Minibinder variants against cytochrome c55X NirC from Methylomonas

Target sequence: MRLAWVLGVFCFGVCADEPGAARQQELENMLKHDCGSCHGLPPKGGLGPSLMPDALAGKNDALLFDAIRNGRAGTAMPSWRPFLNDAEIRWMVGRLRQR

Starting binder sequence: MEYFKKLSKEDKLRALYDLKEHVEYHKEKQLKFPYMAKYLFGALVYNEPFNKKVDEKVEKIIEKLSFEELIEILENKIEELIEEVKKQ

Backbone model:
């Protein structure tokens, strides 16, 4: 006699880590109005460096993630940890590269 | 302001007008502006990389300012920089 198992494989790809649609809209506003204050709008540079895709192409995701999460000591780039969780920072890194 | 100094005159003006629009946005919203104000004030007023002493000094100054006073200082400094860049 065989024991039959029903294995429910519930696969929601990367969406399980992604911010929801309403939060994504808030993150877009943050990119525009908070990040854009120093990086420009479009973010071609200002008080801070360019965040355009060509400026980011030589920088890996871990470097960008660390800059947003922890800031850059000795610079005006703050840590965004009080406002952003790791999944949201990862989403923003991907969003910056898409522009 | 290492990155700013490397910009063309046109791009410097664009960046300053973008910043002016950002300050105007926060004038009407307020939610995260006290957090960002520290870094904008440090970048615009001190024109120096942040360190612990600058962070503490900026925080003490911002704590003593009303929202309106902070906005006025930032607006005046942005206009001052716009006029300086126009003369380049």
């Amino acid at each position: 006699m065989r024991l039959a198992w029903v294995l429910g494989v519930f696969c929601f790809g990367v969406c399980a880590d992604e911010p929801g649609a309403a939060r994504q809209q808030e993150l877009e506003n943050m990119l525009k109005h908070d990040c854009g204050s120093c990086h420009g709008l479009p973010p071609k540079g200002g008080l801070g460096p360019s965040l355009m895709p060509d400026a980011l192409a030589g920088k890996n995701d871990a470097l960008l993630f660390d800059a947003i999460r922890n800031g850059r000591a000795g610079t005006a780039m703050p840590s965004w940890r009080p406002f952003l969780n790791d999944a949201e920072i990862r989403w923003m890194v991907g969003r910056l590269r898409q522009r | 302001m290492e990155y700013f100094k490397k910009l063309s005159k046109e791009d410097k003006l664009r960046a300053l007008y973008d910043l002016k629009e950002h300050v105007e946005y926060h004038k009407e919203k307020q939610l995260k502006f006290p957090y960002m104000a520290k870094y904008l004030f440090g970048a615009l007023v001190y024109n120096e990389p942040f360190n612990k002493k600058v962070d503490e000094k900026v925080e003490k100054i911002i704590e003593k300012l009303s929202f309106e006073e902070l906005i006025e200082i930032l607006e005046n400094k942005i206009e001052e920089l716009i006029e300086e860049v126009k003369k380049q």

All structures and binding effects described here are predicted by computation, and none has been measured.

1. H22S/F33Y/L40I increases predicted affinity and becomes the working design. In the binder's second helix, Ser22 gives up histidine's hydrogen bond to the backbone of target His33, but still touches that residue and adds target Ser37. Third-helix Ile40 rests against target Ser37, which leucine only grazed, while loop residue Tyr33 makes marginal contact. Binder His26 gains a hydrogen bond to target Asp34. A smaller residue at 22 may let the helices seat more closely, though no swap is isolated.

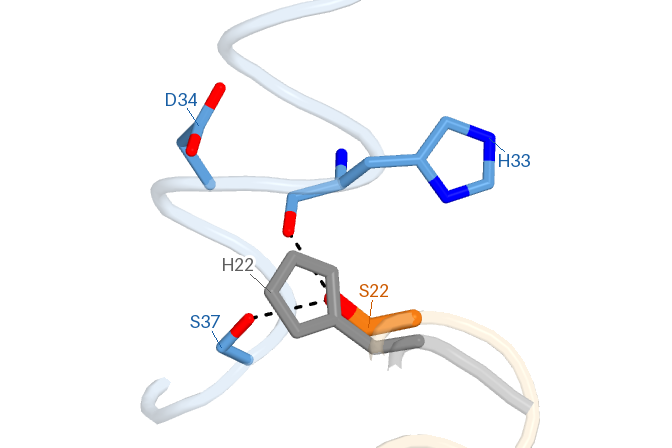
H22S beside target His33, Asp34 and Ser37, with the old side chain in gray, the new one in orange and target residues in blue. Each close-up shows one of several predicted models, with close polar atoms joined by dashes; only those that persist from model to model count as bonds in the text.

2. L19F/Y35W is computed to be unfavorable and is dropped. Second-helix Phe19 keeps leucine's contact with target Ser37 and adds target Leu47. Third-helix Trp35 reaches target Asp34 and retains Pro78 and Trp80, but loses Phe83 and tyrosine's hydrogen bond to the Ser79 backbone. Both replacements are bulkier, and either could fit less comfortably despite its new contact.

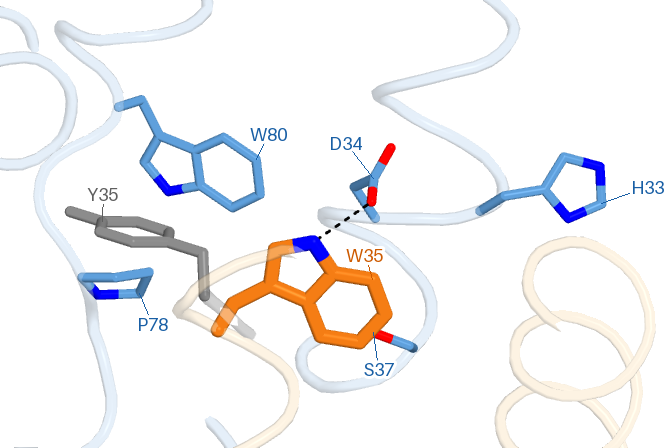
Y35W near target Asp34, Pro78 and Trp80, with the old binder overlaid on the new pose.

3. With E21M/H26K, the modelled interface deteriorates, so the working design stands. Both swaps lie in the second helix. Met21 loses glutamate's contact with target Leu41. Lys26 forms a salt bridge to target Asp34, replacing histidine's hydrogen bond and its packing against target His33 and Asp34. The charge pair apparently does not repay the lost packing.

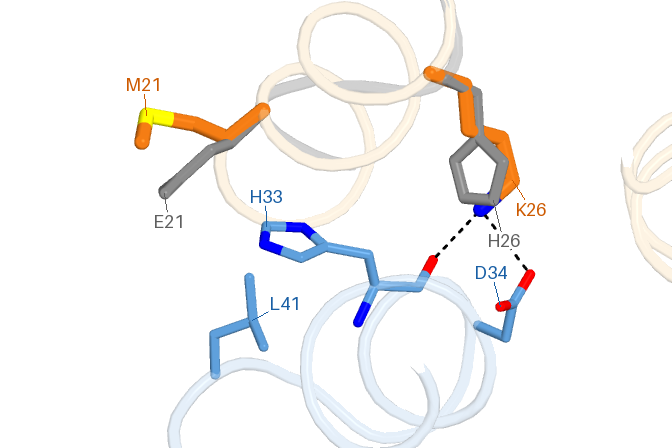
H26K and E21M with target His33, Asp34 and Leu41.

4. Predicted affinity decreases sharply for F4M/A15L/D18A, which is discarded. First-helix Phe4 lay against target Gly46 and Leu47, with a backbone hydrogen bond to Gly46; methionine keeps none of this. In the second helix, Leu15 loses alanine's contact with target Gly46, and Ala18 cannot make aspartate's hydrogen bond to the target Leu41 backbone. Binder Tyr3 and Leu7 also lose contacts, suggesting that the hold on this glycine-rich target loop loosens as a whole.

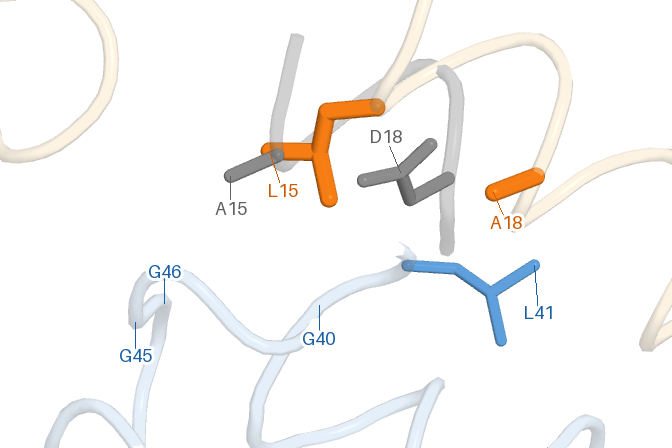
D18A and A15L with target Gly40, Leu41, Gly45 and Gly46.

5. S22H/M36K decreases predicted affinity and is not kept. His22 regains its hydrogen bond to the target His33 backbone, but binder His26 stops packing against that residue. Third-helix Lys36 forms a salt bridge with target Asp34 while losing methionine's contact with target Pro78. Binder Arg14 also comes close to target Lys44, a potentially repulsive pairing that may help offset the new bonds.

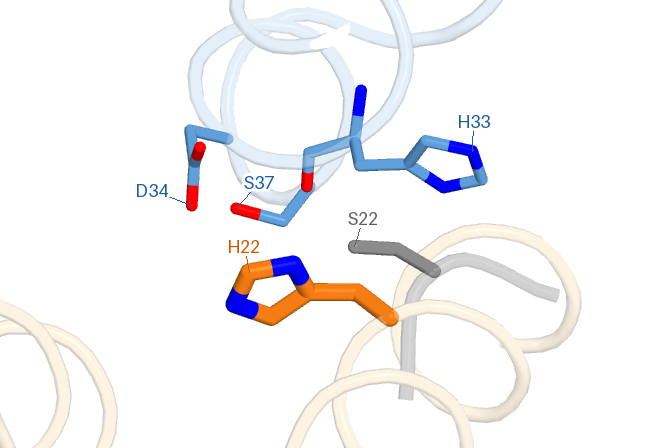
S22H beside target His33, Asp34 and Ser37.

6. A15L/Y25F/A43L is computed to be strongly unfavorable and is set aside. Previously, binder Ala15 touched target Gly46, Tyr25 lay against target His33, and third-helix Ala43 brushed target Leu47. The variant has no reliably predicted placement, so its contacts cannot be read. A15L has now appeared in two large losses, hinting that there is little room beside target Gly46.

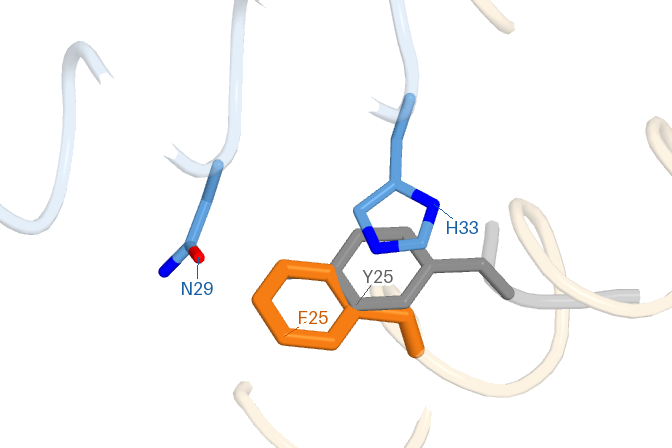
Y25F with target Asn29 and His33.

7. The modelled interface improves with K29N/Y35E/M36R, and all three swaps carry forward. Arg36 forms a salt bridge with target Asp34 and lies against target Met30, Trp80 and Phe83. Its broad, flat guanidinium group plausibly suits this mixture of charge and hydrophobic surface. Glu35 surrenders nearly all of tyrosine's contacts, and second-helix position 29 stays clear of the target. As the binder repositions, its Tyr25, His26 and Tyr39 gain hydrogen bonds to target Asn29 and the His33 and Ser79 backbones, respectively, while its Phe4 and Leu7 leave target Gly46.

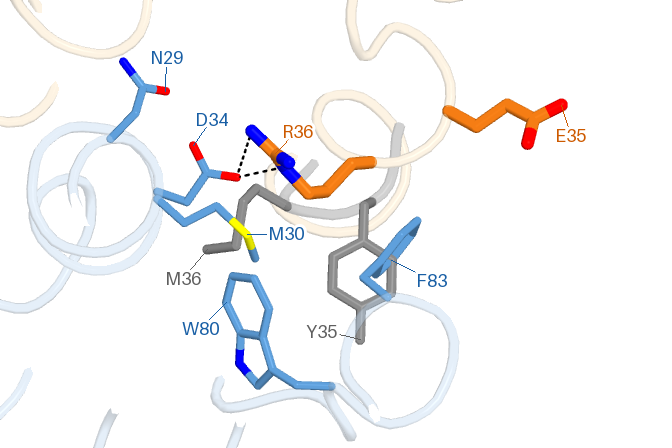
M36R and Y35E near target Met30, Asp34, Trp80 and Phe83, with the old binder overlaid on the new pose.

8. Y3E/E21Q/S66D lowers predicted affinity and is dropped. First-helix Tyr3 spread across target Gly45, Gly46, Gly48 and Pro49, whereas glutamate reaches only Pro49. Glycines leave backbone exposed, which a flat ring is well shaped to cover, so losing the ring is a plausible cost. Gln21 has a weaker contact with target Leu41, and binder loop position 66 stays out of the interface.

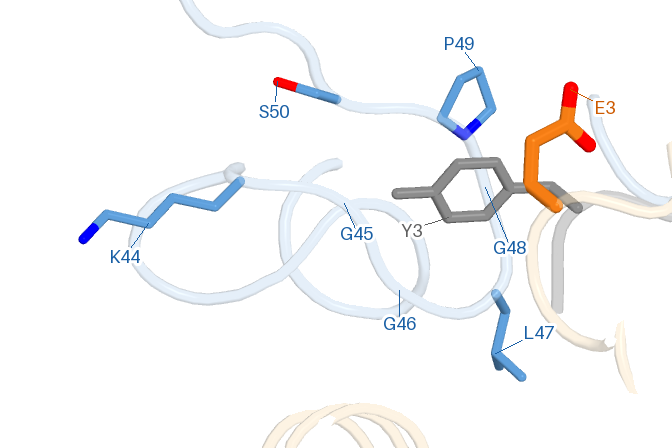
Y3E along the target loop from Lys44 to Ser50.

9. For K20Q/R36P the computed effect is unfavorable, leaving the working design unchanged. Second-helix position 20 makes no lasting contact either way. Pro36 still touches target Asp34 and Trp80, but loses the salt bridge and the reach to target Met30 and Phe83. The binder moves, and its Tyr39 loses the hydrogen bond to target Ser79. Removing arginine is the likelier cause.

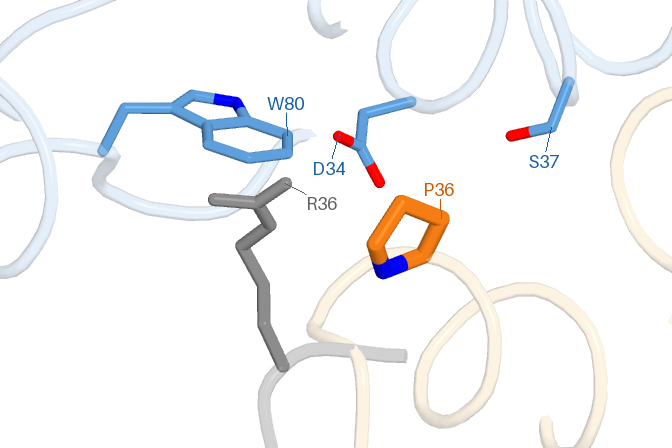
R36P near target Asp34, Ser37 and Trp80, with the old binder overlaid on the new pose.

10. The modelled interface deteriorates markedly with E21S/Y39K/L44N, which is not retained. Ser21 no longer reaches target Leu41. In the third helix, Lys39 keeps target Pro78 but loses tyrosine's contact with Phe83 and its hydrogen bond to the Ser79 backbone. Asn44 keeps target Leu47 but loses Cys38. The binder settles differently, perhaps because polar side chains now face largely nonpolar surfaces.

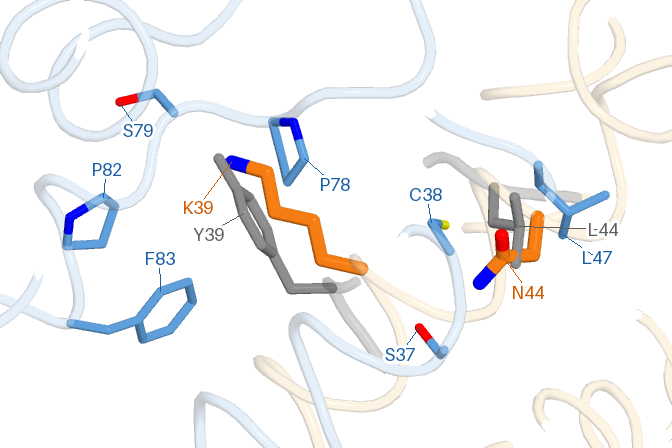
Y39K and L44N with target Cys38, Leu47, Pro78, Ser79 and Phe83.

11. A37G/Y46K increases predicted affinity substantially and becomes the working design. Neither third-helix position makes a persistent target contact before or after, so direct contacts do not explain the gain. Elsewhere, binder Arg36 adds a hydrogen bond to target Asn29, binder Glu35 settles against target Phe83, and binder Leu7 returns to target Gly46. The swaps may act indirectly, by adjusting how the helix sits.

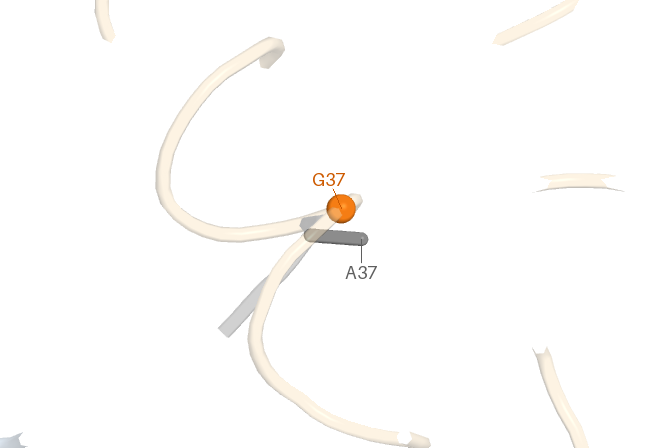
A37G, with no target residue near enough to be drawn.

12. Y25M/R36Q/I40V brings a large decrease in predicted affinity and is discarded. Met25 still touches target His33 but lacks tyrosine's hydrogen bond to target Asn29. Gln36 trades the salt bridge with target Asp34 for a hydrogen bond and loses target Asn29 and Met30. Val40 retains isoleucine's partners, target Asp34 and Trp80. The weakened polar network around this target helix probably contributes.

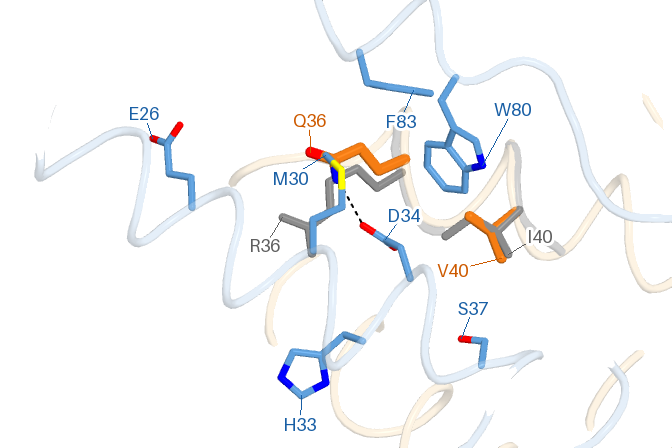
R36Q and I40V with target Met30, Asp34, Trp80 and Phe83.

13. F4Y/L16F/H26Y is strongly unfavorable in the computation and is not carried forward. Tyr4 preserves the contact with target Leu47, and second-helix Phe16 meets that residue more fully than leucine did. Tyr26 keeps a hydrogen bond to target Asp34 but loses histidine's bond to the target His33 backbone. Binder Tyr3 gains hydrogen bonds to the target loop, while binder Leu7 loses target Gly46. These mixed changes do not readily explain so large a loss.

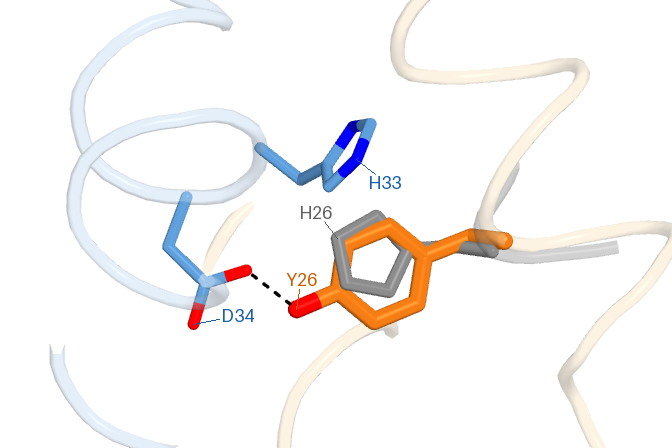
H26Y beside target His33 and Asp34.

14. Predicted affinity falls steeply with L19R/R36K, and the working design is retained. Arg19 adds hydrogen bonds to target Ser37 and reaches target Leu47, but puts a charge where leucine sat. Lys36 preserves the salt bridge to target Asp34 while losing target Asn29 and Met30. Binder Tyr25 also loses its bond to target Asn29. Together with variant 5, this suggests that positive charge alone is not enough at 36.

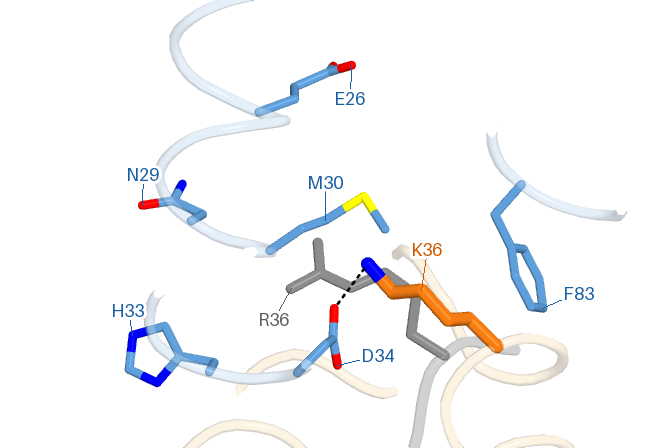
R36K with target Asn29, Met30, Asp34 and Phe83.

15. Under Y25E/Y39E/N47L, the modelled interface deteriorates severely, and the swaps are dropped. Glu25 reproduces tyrosine's contacts with target Asn29 and His33. Glu39 retains target Phe83 but loses Pro78, Pro82 and the Ser79 backbone bond. At binder loop position 47, leucine keeps target Ala76 and exchanges target Thr75 for target Leu47. As in variant 10, a charged residue at 39 seems a poor substitute for a ring against prolines.

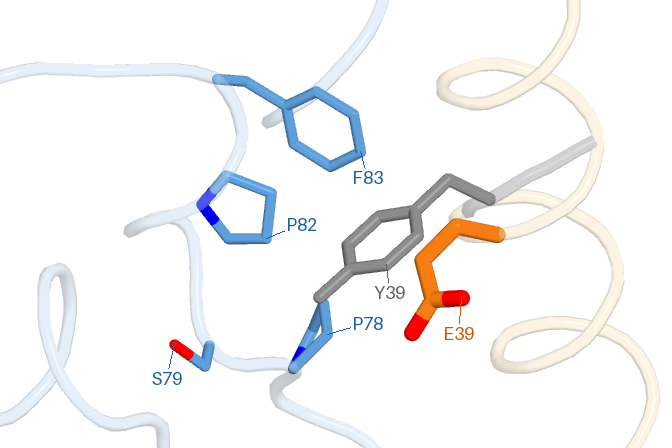
Y39E with target Pro78, Ser79, Pro82 and Phe83.

16. E21R/F50Y is computed to be unfavorable and is left behind. Arg21 only skims target Leu41, where glutamate made steady contact. In the binder loop, Tyr50 loses phenylalanine's contact with target Leu47, possibly because the added hydroxyl prefers solvent. Either loss could account for the result.

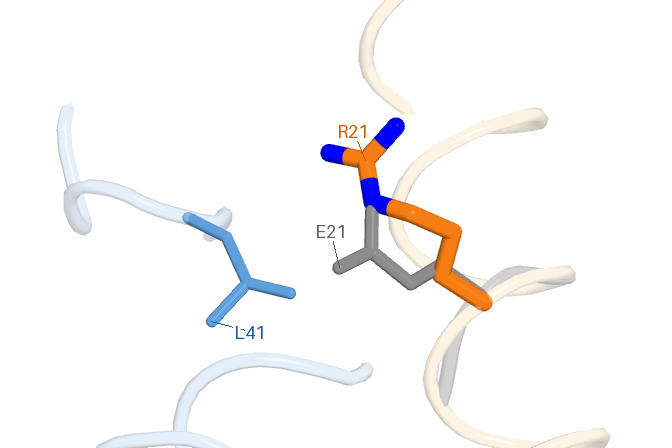
E21R beside target Leu41.

17. Y3M/D18I/A43R decreases predicted affinity, so it is not adopted. Met3 reaches only target Pro49, giving up the glycines that tyrosine covered. Ile18 keeps target Gly40 but loses Leu41 and the hydrogen bond to its backbone. Arg43 retains target Pro78 and adds hydrogen bonds to the backbones of target Arg72, Thr75 and Met77. These gains apparently fail to offset the losses along the glycine-rich loop.

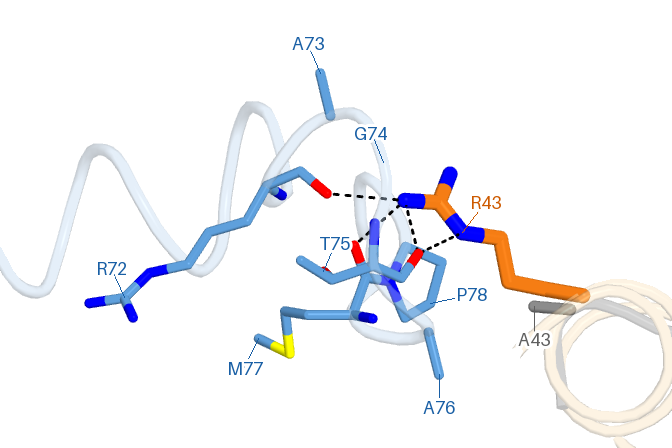
A43R beside the target segment from Arg72 to Pro78.

18. The modelled interface deteriorates greatly with E21D/Y33Q, which is discarded. The shorter Asp21 does not reach target Leu41, and Gln33 loses tyrosine's faint contacts with target Glu26 and Asn29. Binder Arg36 also loses its hydrogen bond to target Asn29. Binder Tyr33 may help position that arginine, but the few direct changes leave the size of the effect unexplained.

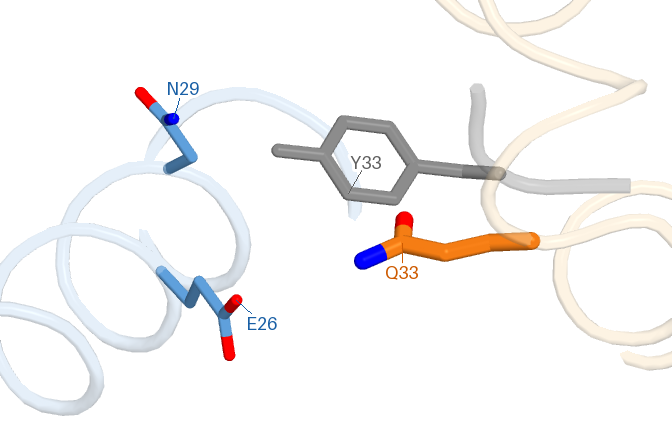
Y33Q with target Glu26 and Asn29.

19. Y3S/I40T causes a large drop in predicted affinity and is not kept. Ser3 loses all of tyrosine's contacts with the target loop. Thr40 still touches target Asp34 and Trp80 and adds a hydrogen bond to Asp34, but offers less nonpolar surface than isoleucine. Binder Asp18 loses target Gly40, and binder Ser22 loses its bond to the target His33 backbone. Both swaps may contribute.

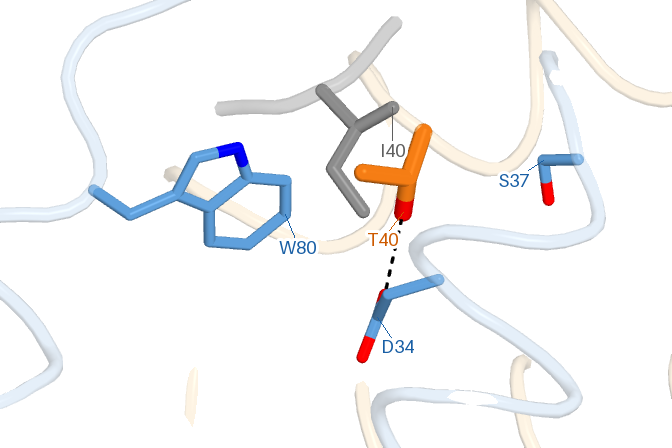
I40T with target Asp34, Ser37 and Trp80.

The best design overall is variant 11, which carries H22S/K29N/F33Y/Y35E/M36R/A37G/L40I/Y46K. Its predicted affinity is far above that of the starting binder, and its interface is modelled with confidence.

Final binder sequence: MEYFKKLSKEDKLRALYDLKESVEYHKENQLKYPERGKYIFGALVKNEPFNKKVDEKVEKIIEKLSFEELIEILENKIEELIEEVKKQ

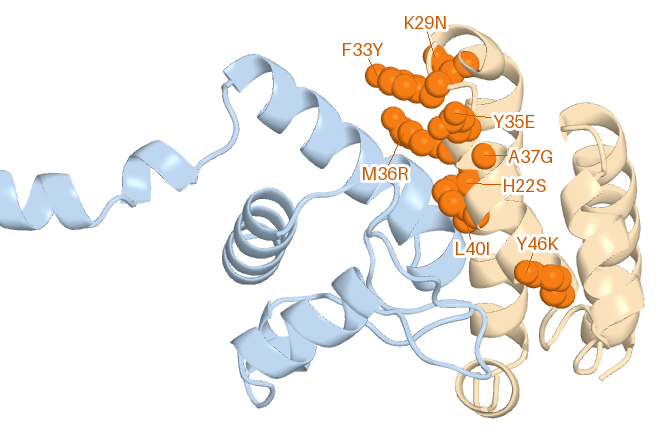
The whole final complex, with the target in pale blue, the binder in pale orange and side chains that differ from the start as orange spheres.

The predictions favor a binder that engages three regions of this target, although every variant combines swaps and each single-position preference is therefore an inference. At the target helix bearing Asn29, His33 and Asp34, they favor binder Arg36, which combines a salt bridge, a hydrogen bond and packing. Small Ser22 and the hydrogen-bonding rings of Tyr25 and His26 support it, with nonpolar Leu19 against target Ser37 and Ile40 against target Asp34 and Trp80.

Along the target loop from Gly40 to Pro49, the models prefer aromatic binder Tyr3, Phe4 and Phe50, a small Ala15, Asp18 for its bond to the target backbone, and Glu21 for its reach to target Leu41. The target patch from Pro78 to Phe83 suits the ring and hydrogen bonding of binder Tyr39, while binder Leu44 provides a nonpolar contact with target Cys38. Binder Gly37 and Lys46 are favored as a pair without touching the target.

The computed results argue against removing the rings at binder positions 3 and 39, placing leucine at 15, shrinking Ile40, or replacing Glu21 or Arg36, even with residues of the same charge. They also caution against trading existing packing for an extra hydrogen bond or salt bridge, since several variants gain such bonds and still lose predicted affinity.